The target is the hydrogenase maturation factor HypA from Alphaproteobacteria.

Target sequence: MHEFSVCQALMEQVTVIADQHPGGRIVGIHLYNGPLSGVDSTLLQHAFEFSKKETLFADCLLSIENHPLRVHCRNCLNDREIAVNDWTCPVCASLDTEVIGGEELILAQVQLDVP

Starting minibinder: GIYSAEVVDEDGNTLVLEIFGGKYFIYMVDKNLNVLGAVIINEDDEDAEYKSAESENPEFSKAKLEKESDDYFIITLYDEDGNEVKTFRIPAPQ

A model of the two together, with the target as the first chain:
């Protein structure tokens, strides 16, 4: 479990972005979370709600969109969405699949209120 | 890097220690990942003392982290009145 450290790293990254827009107030953060990121979205949300108090982020809303695991099926030559507990192609049942998405926590958007 | 270690108590709650960015994050979660209390200690002066608590109606509001050996920390949790609530032995970074 490392969601508090992930939250701290996120807040530091967003602070760098916000500093590029003087006078901006941080009002929103949107994340994409993949099932293989190693980050629990619910716990990350709780960590943010705890960590934002009395900071630049006090009025900031965090939203996390959970994304599926994506693979390329080398038998079908197509991209598929799969469950993490079943690595077979959902169309042809091949095990010859390569992960192409769902391994990361992605900072998708920072919303600033700039005067 | 992030360092993370965990220990489960008798009630099935998990104490978590995270070390990142010159800070110790000490928090407890129940089986549903509800945060029962959290304390952030800045990498510090020498005797890792309680620095802050930020949870409403927490199970604990203060913590102390002490090096027991090269392999282990001792974490002591306290309520807002300073009474000891729980003590944990948790792996230290190698």
């Amino acid at each position: 479990m490392h969601e508090f450290s992930v939250c701290q790293a996120l807040m530091e990254q967003v602070t760098v972005i916000a500093d590029q827009h003087p006078g901006g107030r941080i009002v929103g953060i949107h994340l994409y979370n993949g099932p293989l990121s190693g980050v629990d979205s619910t716990l990350l949300q709780h960590a943010f709600e705890f960590s934002k108090k009395e900071t630049l982020f006090a009025d900031c809303l965090l939203s996390i969109e959970n994304h599926p695991l994506r693979v390329h099926c080398r038998n079908c030559l197509n991209d598929r969405e799969i469950a993490v507990n079943d690595w077979t192609c959902p169309v042809c049942a091949s095990l010859d699949t390569e992960v192409i998405g769902g391994e990361e926590l992605i900072l998708a958007q920072v919303q600033l209120d700039v005067p | 890097g992030i360092y993370s270690a965990e220990v489960v108590d008798e009630d099935g709650n998990t104490l978590v220690l995270e070390i990142f960015g010159g800070k110790y994050f000490i928090y407890m979660v129940d089986k549903n990942l509800n945060v029962l209390g959290a304390v952030i200690i800045n990498e510090d002066d020498e005797d890792a003392e309680y620095k802050s608590a930020e949870s409403e109606n927490p199970e604990f509001s203060k913590a102390k982290l002490e090096k027991e050996s090269d392999d282990y920390f001792i974490i002591t949790l306290y309520d807002e009145d300073g009474n000891e609530v729980k003590t944990f032995r948790i792996p230290a970074p190698q």

All structures here are predicted, and every statement about binding is computed from their interfaces rather than measured.

The first mutant, F20Y, is expected to be a stronger binder than the starting design. The binder's Phe20, on strand 2, lies against Ser5, Gln8 and Ala9 in a target helix. Tyrosine keeps those contacts and adds a hydrogen bond to the target's Glu12. The gain probably comes from the hydroxyl finding a polar partner while the ring stays in place. This mutant becomes the incumbent, the best design so far and the basis for further changes.

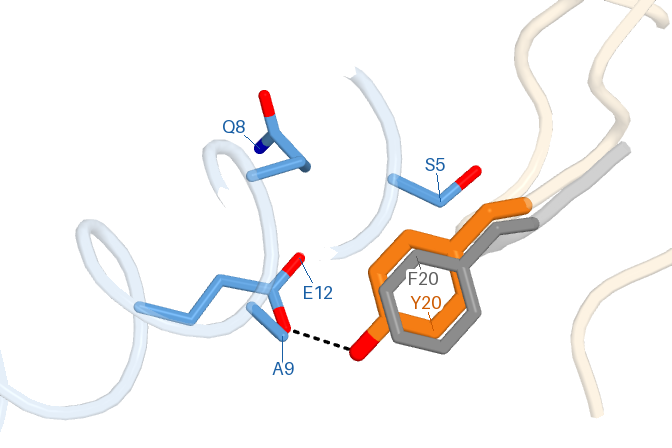
F20Y beside target Ser5, Gln8, Ala9 and Glu12, with the old side chain gray, the new one orange and the target's residues blue. Throughout, dashed lines are the polar contacts of just the one model drawn; only those that persist from model to model count as bonds in the text.

With S4D/Y27W, predicted binding strengthens again. On binder strand 1, Asp4 keeps serine's hydrogen bond to the backbone of the target's Met1 and also rests against Met1 and His2. On strand 3, Tyr27 meets only the target's Phe4, whereas the larger tryptophan spans Met1, Phe4 and Leu43. Covering more of this hydrophobic patch plausibly helps, although the credit can't be divided between the changes. Binder Glu18 loses a hydrogen bond to the target's Glu3 backbone, and binder Leu33 its contact with Asp40. Both changes carry forward.

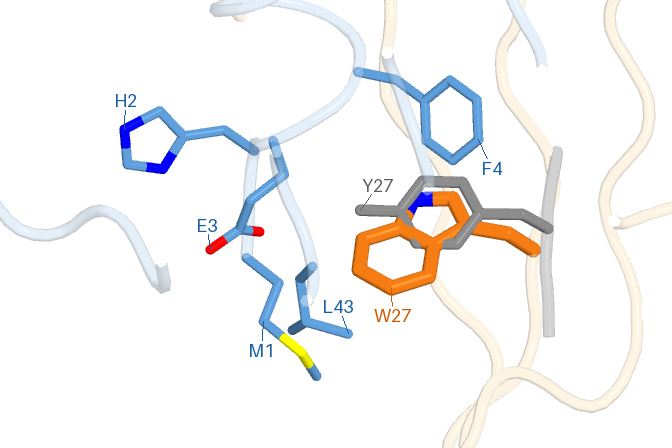
Y27W with target Met1, His2, Glu3, Phe4 and Leu43.

E54K is expected to bind about as well as the incumbent. Glu54, in a binder loop, only grazes the target's Phe50 and Lys53, and lysine sits more fully against both. Even reversing the charge seems to matter little at this edge of the interface, so Glu54 stays.

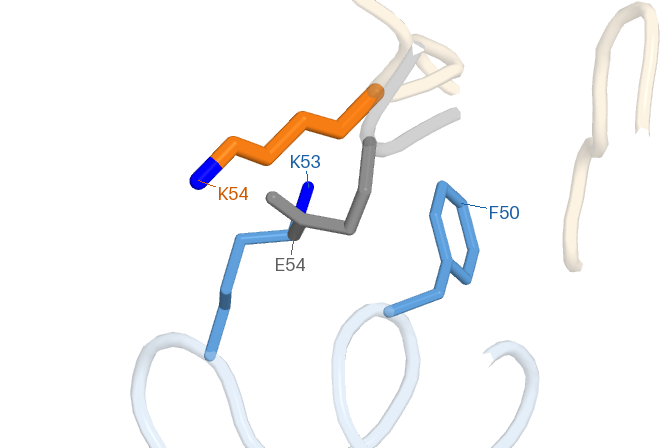
E54K near target Phe50 and Lys53, with the old binder laid onto the new pose.

E6L/Y20M/V29L/E54Y comes out as a far weaker predicted binder. It can't be placed reliably on the target, so only the old contacts offer clues. Leucine can't reproduce a side-chain hydrogen bond from binder Glu6 to the target's Met1 backbone, and Met20 lacks the hydroxyl that reaches target Glu12. Leu29 might also crowd Met1, while position 54 has little contact to lose. No single change can be blamed.

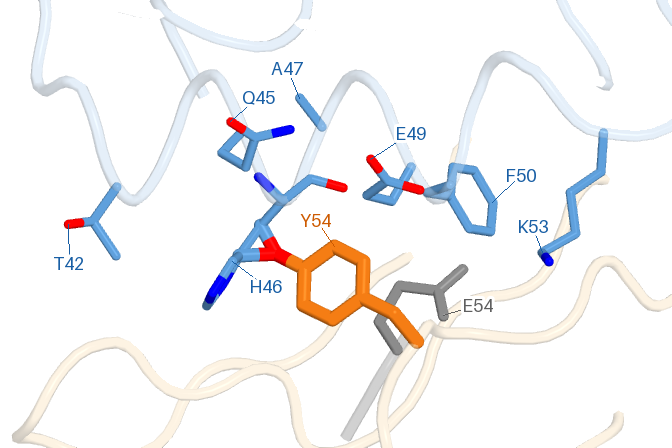
E54Y with nearby target residues, including His46, Glu49, Phe50 and Lys53.

E18M on its own is expected to make a much weaker binder. Glu18, on binder strand 2, touches the target's His2 and Phe4 and hydrogen bonds to the backbone of Phe4 and Ser5, as well as to the Ser5 side chain. Those residues lie in the first turn of a helix, where exposed backbone NH groups suit a carboxylate. Methionine is similar in length but can't cap a helix that way, which likely explains why no dependable binding mode emerges.

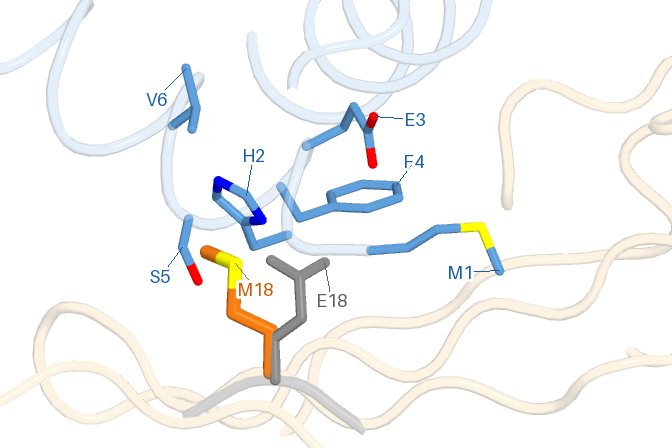
E18M laid onto the earlier design's pose, beside target Met1 through Val6.

Predicted binding also falls sharply with D4S/W27T. Binder Ser4 still hydrogen bonds to the target's Met1 backbone but gives up aspartate's other contacts with Met1 and His2. Thr27 retains target Phe4 while losing Met1 and Leu43. Since the earlier designs manage with Ser4, the missing aromatic ring is the likelier problem.

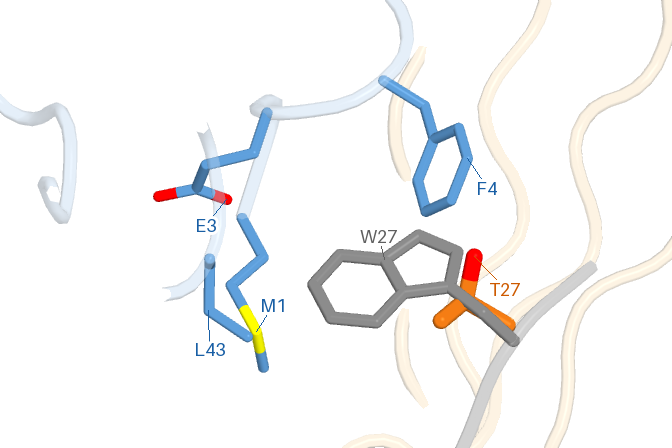
W27T with target Met1, Glu3, Phe4 and Leu43.

D4L/W27E is expected to be a far weaker binder, and its position on the target is uncertain. Leu4 lacks aspartate's polar group for the target's Met1 backbone, and Glu27 would put a charge where tryptophan covers the greasy side chains of Met1, Phe4 and Leu43. Either could be costly.

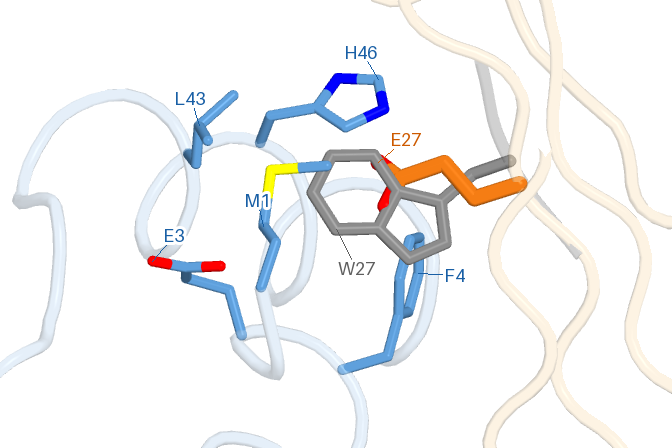
W27E with target Met1, Glu3, Phe4, Leu43 and His46.

For A38M/K51Q, the expectation is a weaker binder. Met38, on binder strand 4, meets the same target residues as alanine, Phe4 and Phe50, and loop position 51 has no consistent contact either way. Binder Tyr20 even gains contact with target Glu12. The contacts don't explain the decline, though methionine may be too bulky for the space.

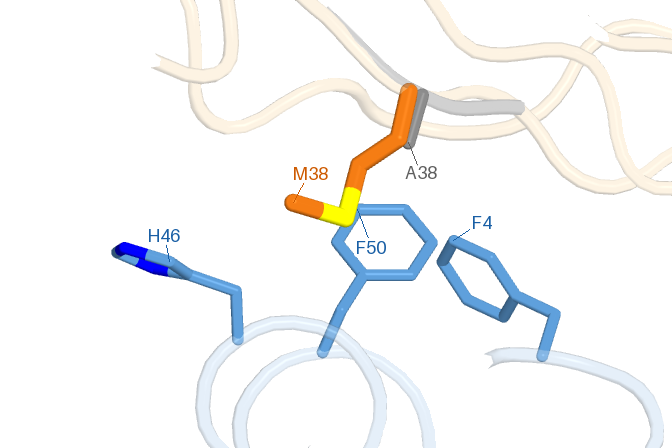
A38M with target Phe4, His46 and Phe50.

F25K/E54R should bind much more weakly, according to the prediction. Phe25, on binder strand 3, rests against the target's Phe4 and Gln8, and the mutant has no trustworthy placement. Position 54 has already tolerated a positive charge, so I suspect the exchange of Phe25's ring for a flexible, charged chain.

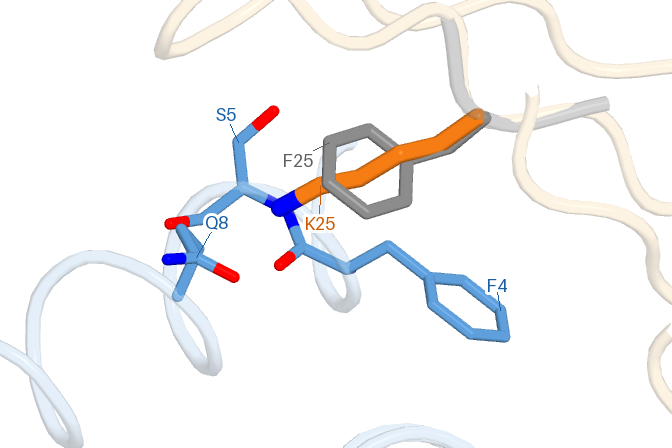
F25K laid onto the earlier design's pose, near target Phe4, Ser5 and Gln8.

E18H/E54D is likewise expected to be a far weaker binder. Histidine can form hydrogen bonds, but it has neither the shape nor the negative charge that binder Glu18 presents to the target's helix tip. That seems more important than shortening the peripheral Glu54, though the model is too uncertain to show new contacts.

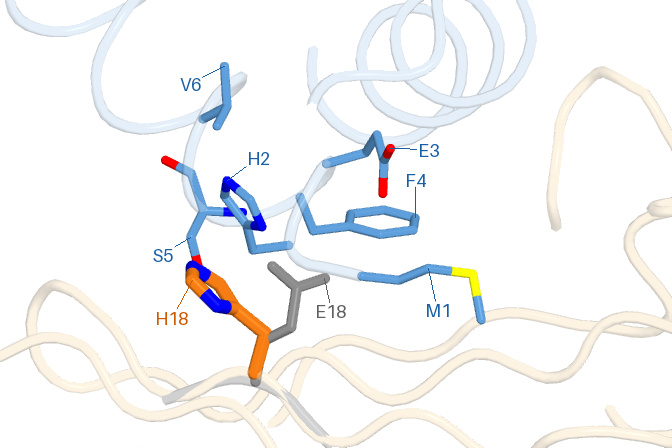
E18H laid onto the earlier design's pose, beside target Met1 through Val6.

G21K/V39I/I40M/E54K yields a stronger predicted binder. Gly21, in a binder loop, has no steady contact, while Lys21 forms a salt bridge with the target's Glu12. Nearby, binder Tyr20 settles against Glu12 and binder Lys23 gains a hydrogen bond to target Gln8. Binder Glu6 also adds contact with Met1.

On strand 4, Ile39 just brushes the target's Phe50 and Met40 leans on it, much as their predecessors do. Lys54 has no lasting contact here. The new polar interactions are the most plausible source of the gain, but that isn't isolated. This mutant is the new incumbent, with all four changes kept.

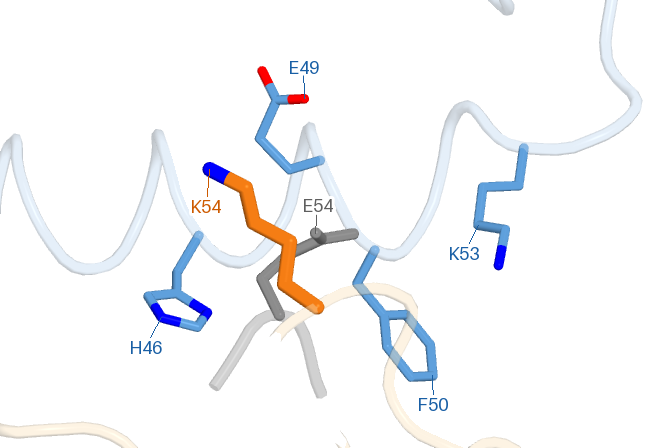
E54K with target His46, Glu49, Phe50 and Lys53.

A48V/E56D leaves expected binding essentially unchanged. Both are binder loop positions: 48 stays clear of the target, and shortening Glu56 removes only a glancing contact with target Lys53. Neither change is kept.

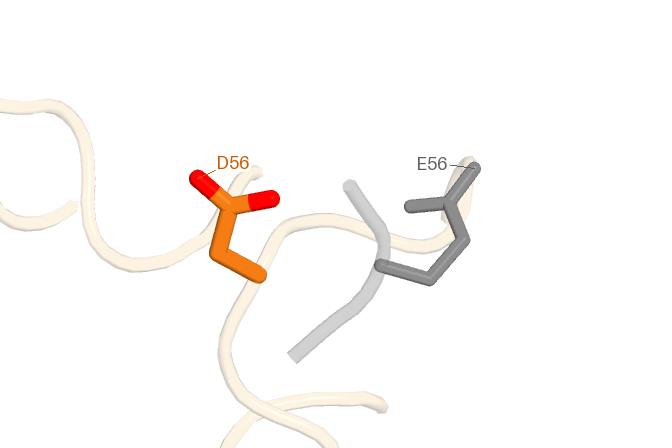
E56D with the old binder laid onto the new pose and no target residue close enough to draw.

V16Y/E18F/K51A/K54M is expected to be a much weaker binder, with no reliable docking arrangement. Phe18 can't supply glutamate's hydrogen bonds to the target helix, and Tyr16 may be too large where binder Val16 meets target Met1 on strand 2. The two replaced lysines have no steady target contacts.

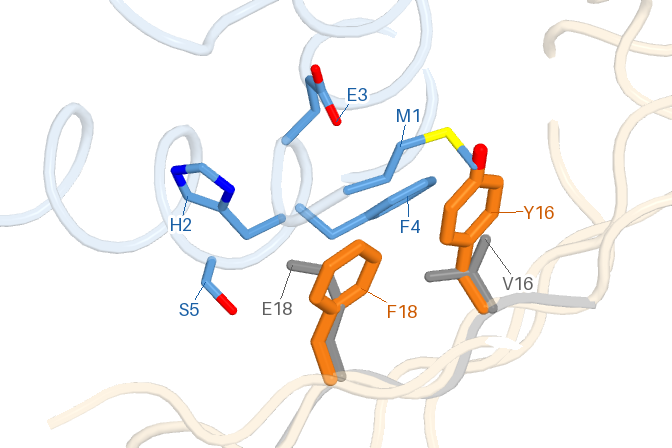
E18F and V16Y laid onto the earlier design's pose, near target Met1 through Ser5.

A large drop in predicted binding follows E18V/E56D. The model again fails to settle on a placement. E56D was tolerated alongside A48V, which points to binder Val18, a short, nonpolar residue with nothing to offer the backbone NH groups of target Phe4 and Ser5.

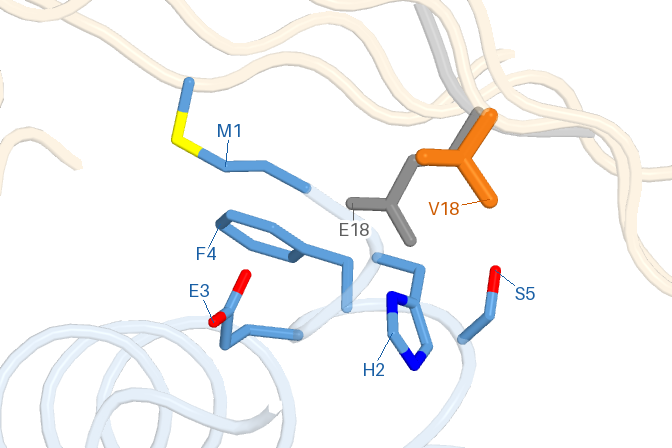
E18V laid onto the earlier design's pose, near target Met1 through Ser5.

D4E/E18K/F25Y/Y50W is expected to be a far weaker binder too. Lys18 would bring a positive charge to a helix end that favors a negative one. The binder's contacts from Asp4 to target Met1 and from Phe25 to target Phe4 may also shift, while its loop residue Tyr50 has none to speak of. Without a dependable structure, the milder changes can't be judged.

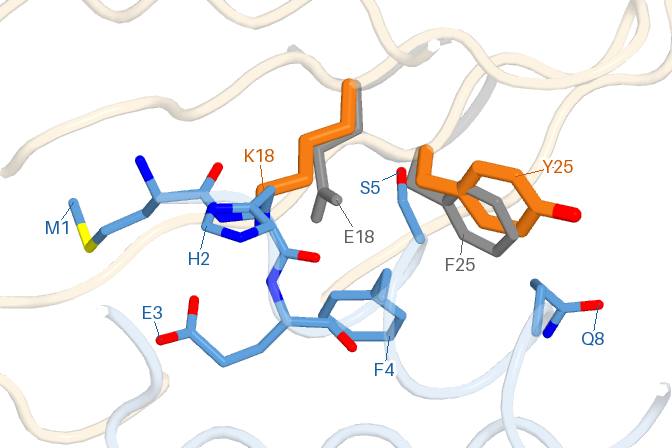
E18K and F25Y laid onto the earlier design's pose, near target Met1 through Ser5 and Gln8.

With I19V/S52D, expected binding stays about level. Ile19 and Val19 both merely skim the target's Ser5 from binder strand 2, and the loop residue Asp52 picks up only a faint contact with target Phe50. The incumbent stands.

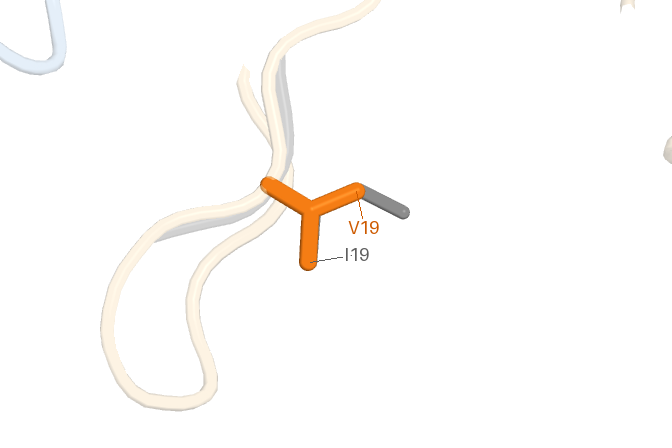
I19V, with no target residue close enough to draw.

W27Y/V29T/D45A/K51Y is expected to be a weaker binder. Binder Tyr27 holds the target's Phe4 and Leu43 but loses Met1, and the more polar Thr29 only brushes Met1 and Leu43, where valine sits firmly against Met1. Binder Asp4 loses contact with His2, and Glu18 gains a hydrogen bond to the target's Glu3 backbone but comes close to its negative charge. Loop positions 45 and 51 remain off the interface. Thinner coverage of Met1 is a reasonable explanation.

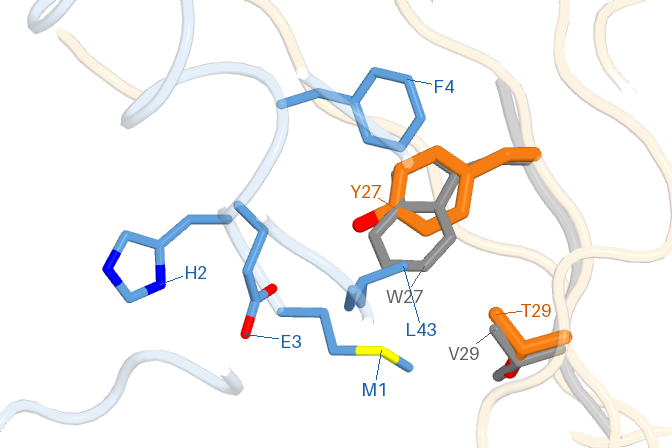
W27Y and V29T with target Met1 through Phe4 and Leu43.

E18K/S52Y produces a much weaker predicted binder that can't be positioned with confidence. Binder Ser52 has no steady target contact, so the likely cause is again the loss of Glu18's hydrogen bonds to target Phe4 and Ser5.

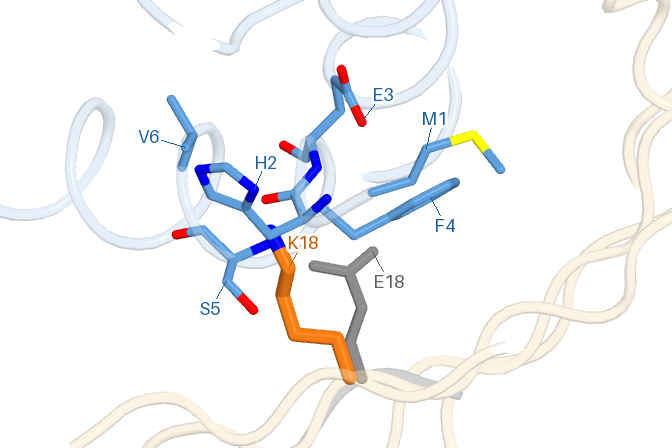
E18K laid onto the earlier design's pose, beside target Met1 through Val6.

The best design overall combines S4D/F20Y/G21K/Y27W/V39I/I40M/E54K. It has a confidently modelled interface and is expected to be a far stronger binder than the start.

Final sequence: GIYDAEVVDEDGNTLVLEIYKGKYFIWMVDKNLNVLGAIMINEDDEDAEYKSAKSENPEFSKAKLEKESDDYFIITLYDEDGNEVKTFRIPAPQ

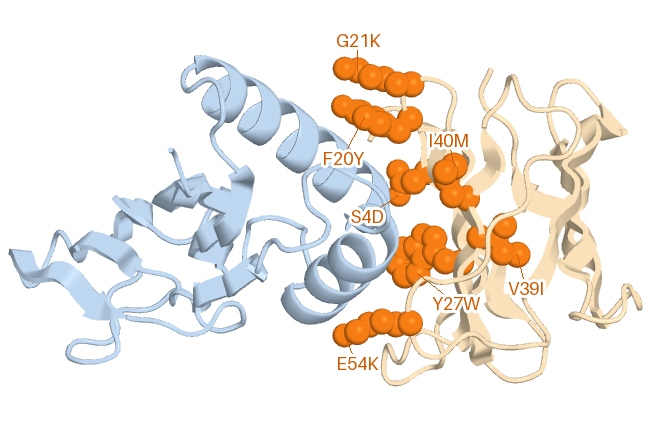
The final complex, with the target pale blue, the binder pale orange and side chains that differ from the start as orange spheres.

Above all, the predictions favor a glutamate at binder position 18, capping the target helix at Phe4 and Ser5. Every mutant that replaces it fares far worse. They also favor covering the target's Met1, Phe4 and Leu43 with a large aromatic, Trp27, supported by Phe25 and the compact Val16 and Val29. Asp4 and Glu6 supply polar partners for the Met1 backbone.

Farther along the helix, target Glu12 suits a hydrogen bond donor and a positive charge, here Tyr20 and Lys21, while binder Lys23 reaches Gln8. Binder Ala38 and Met40 cover target Phe50, and position 38 seems best kept small. Avoid nonpolar or positive residues at 18 and small or charged replacements for the rings at 25 and 27. Expect little from binder loop positions 48, 52, 54 and 56.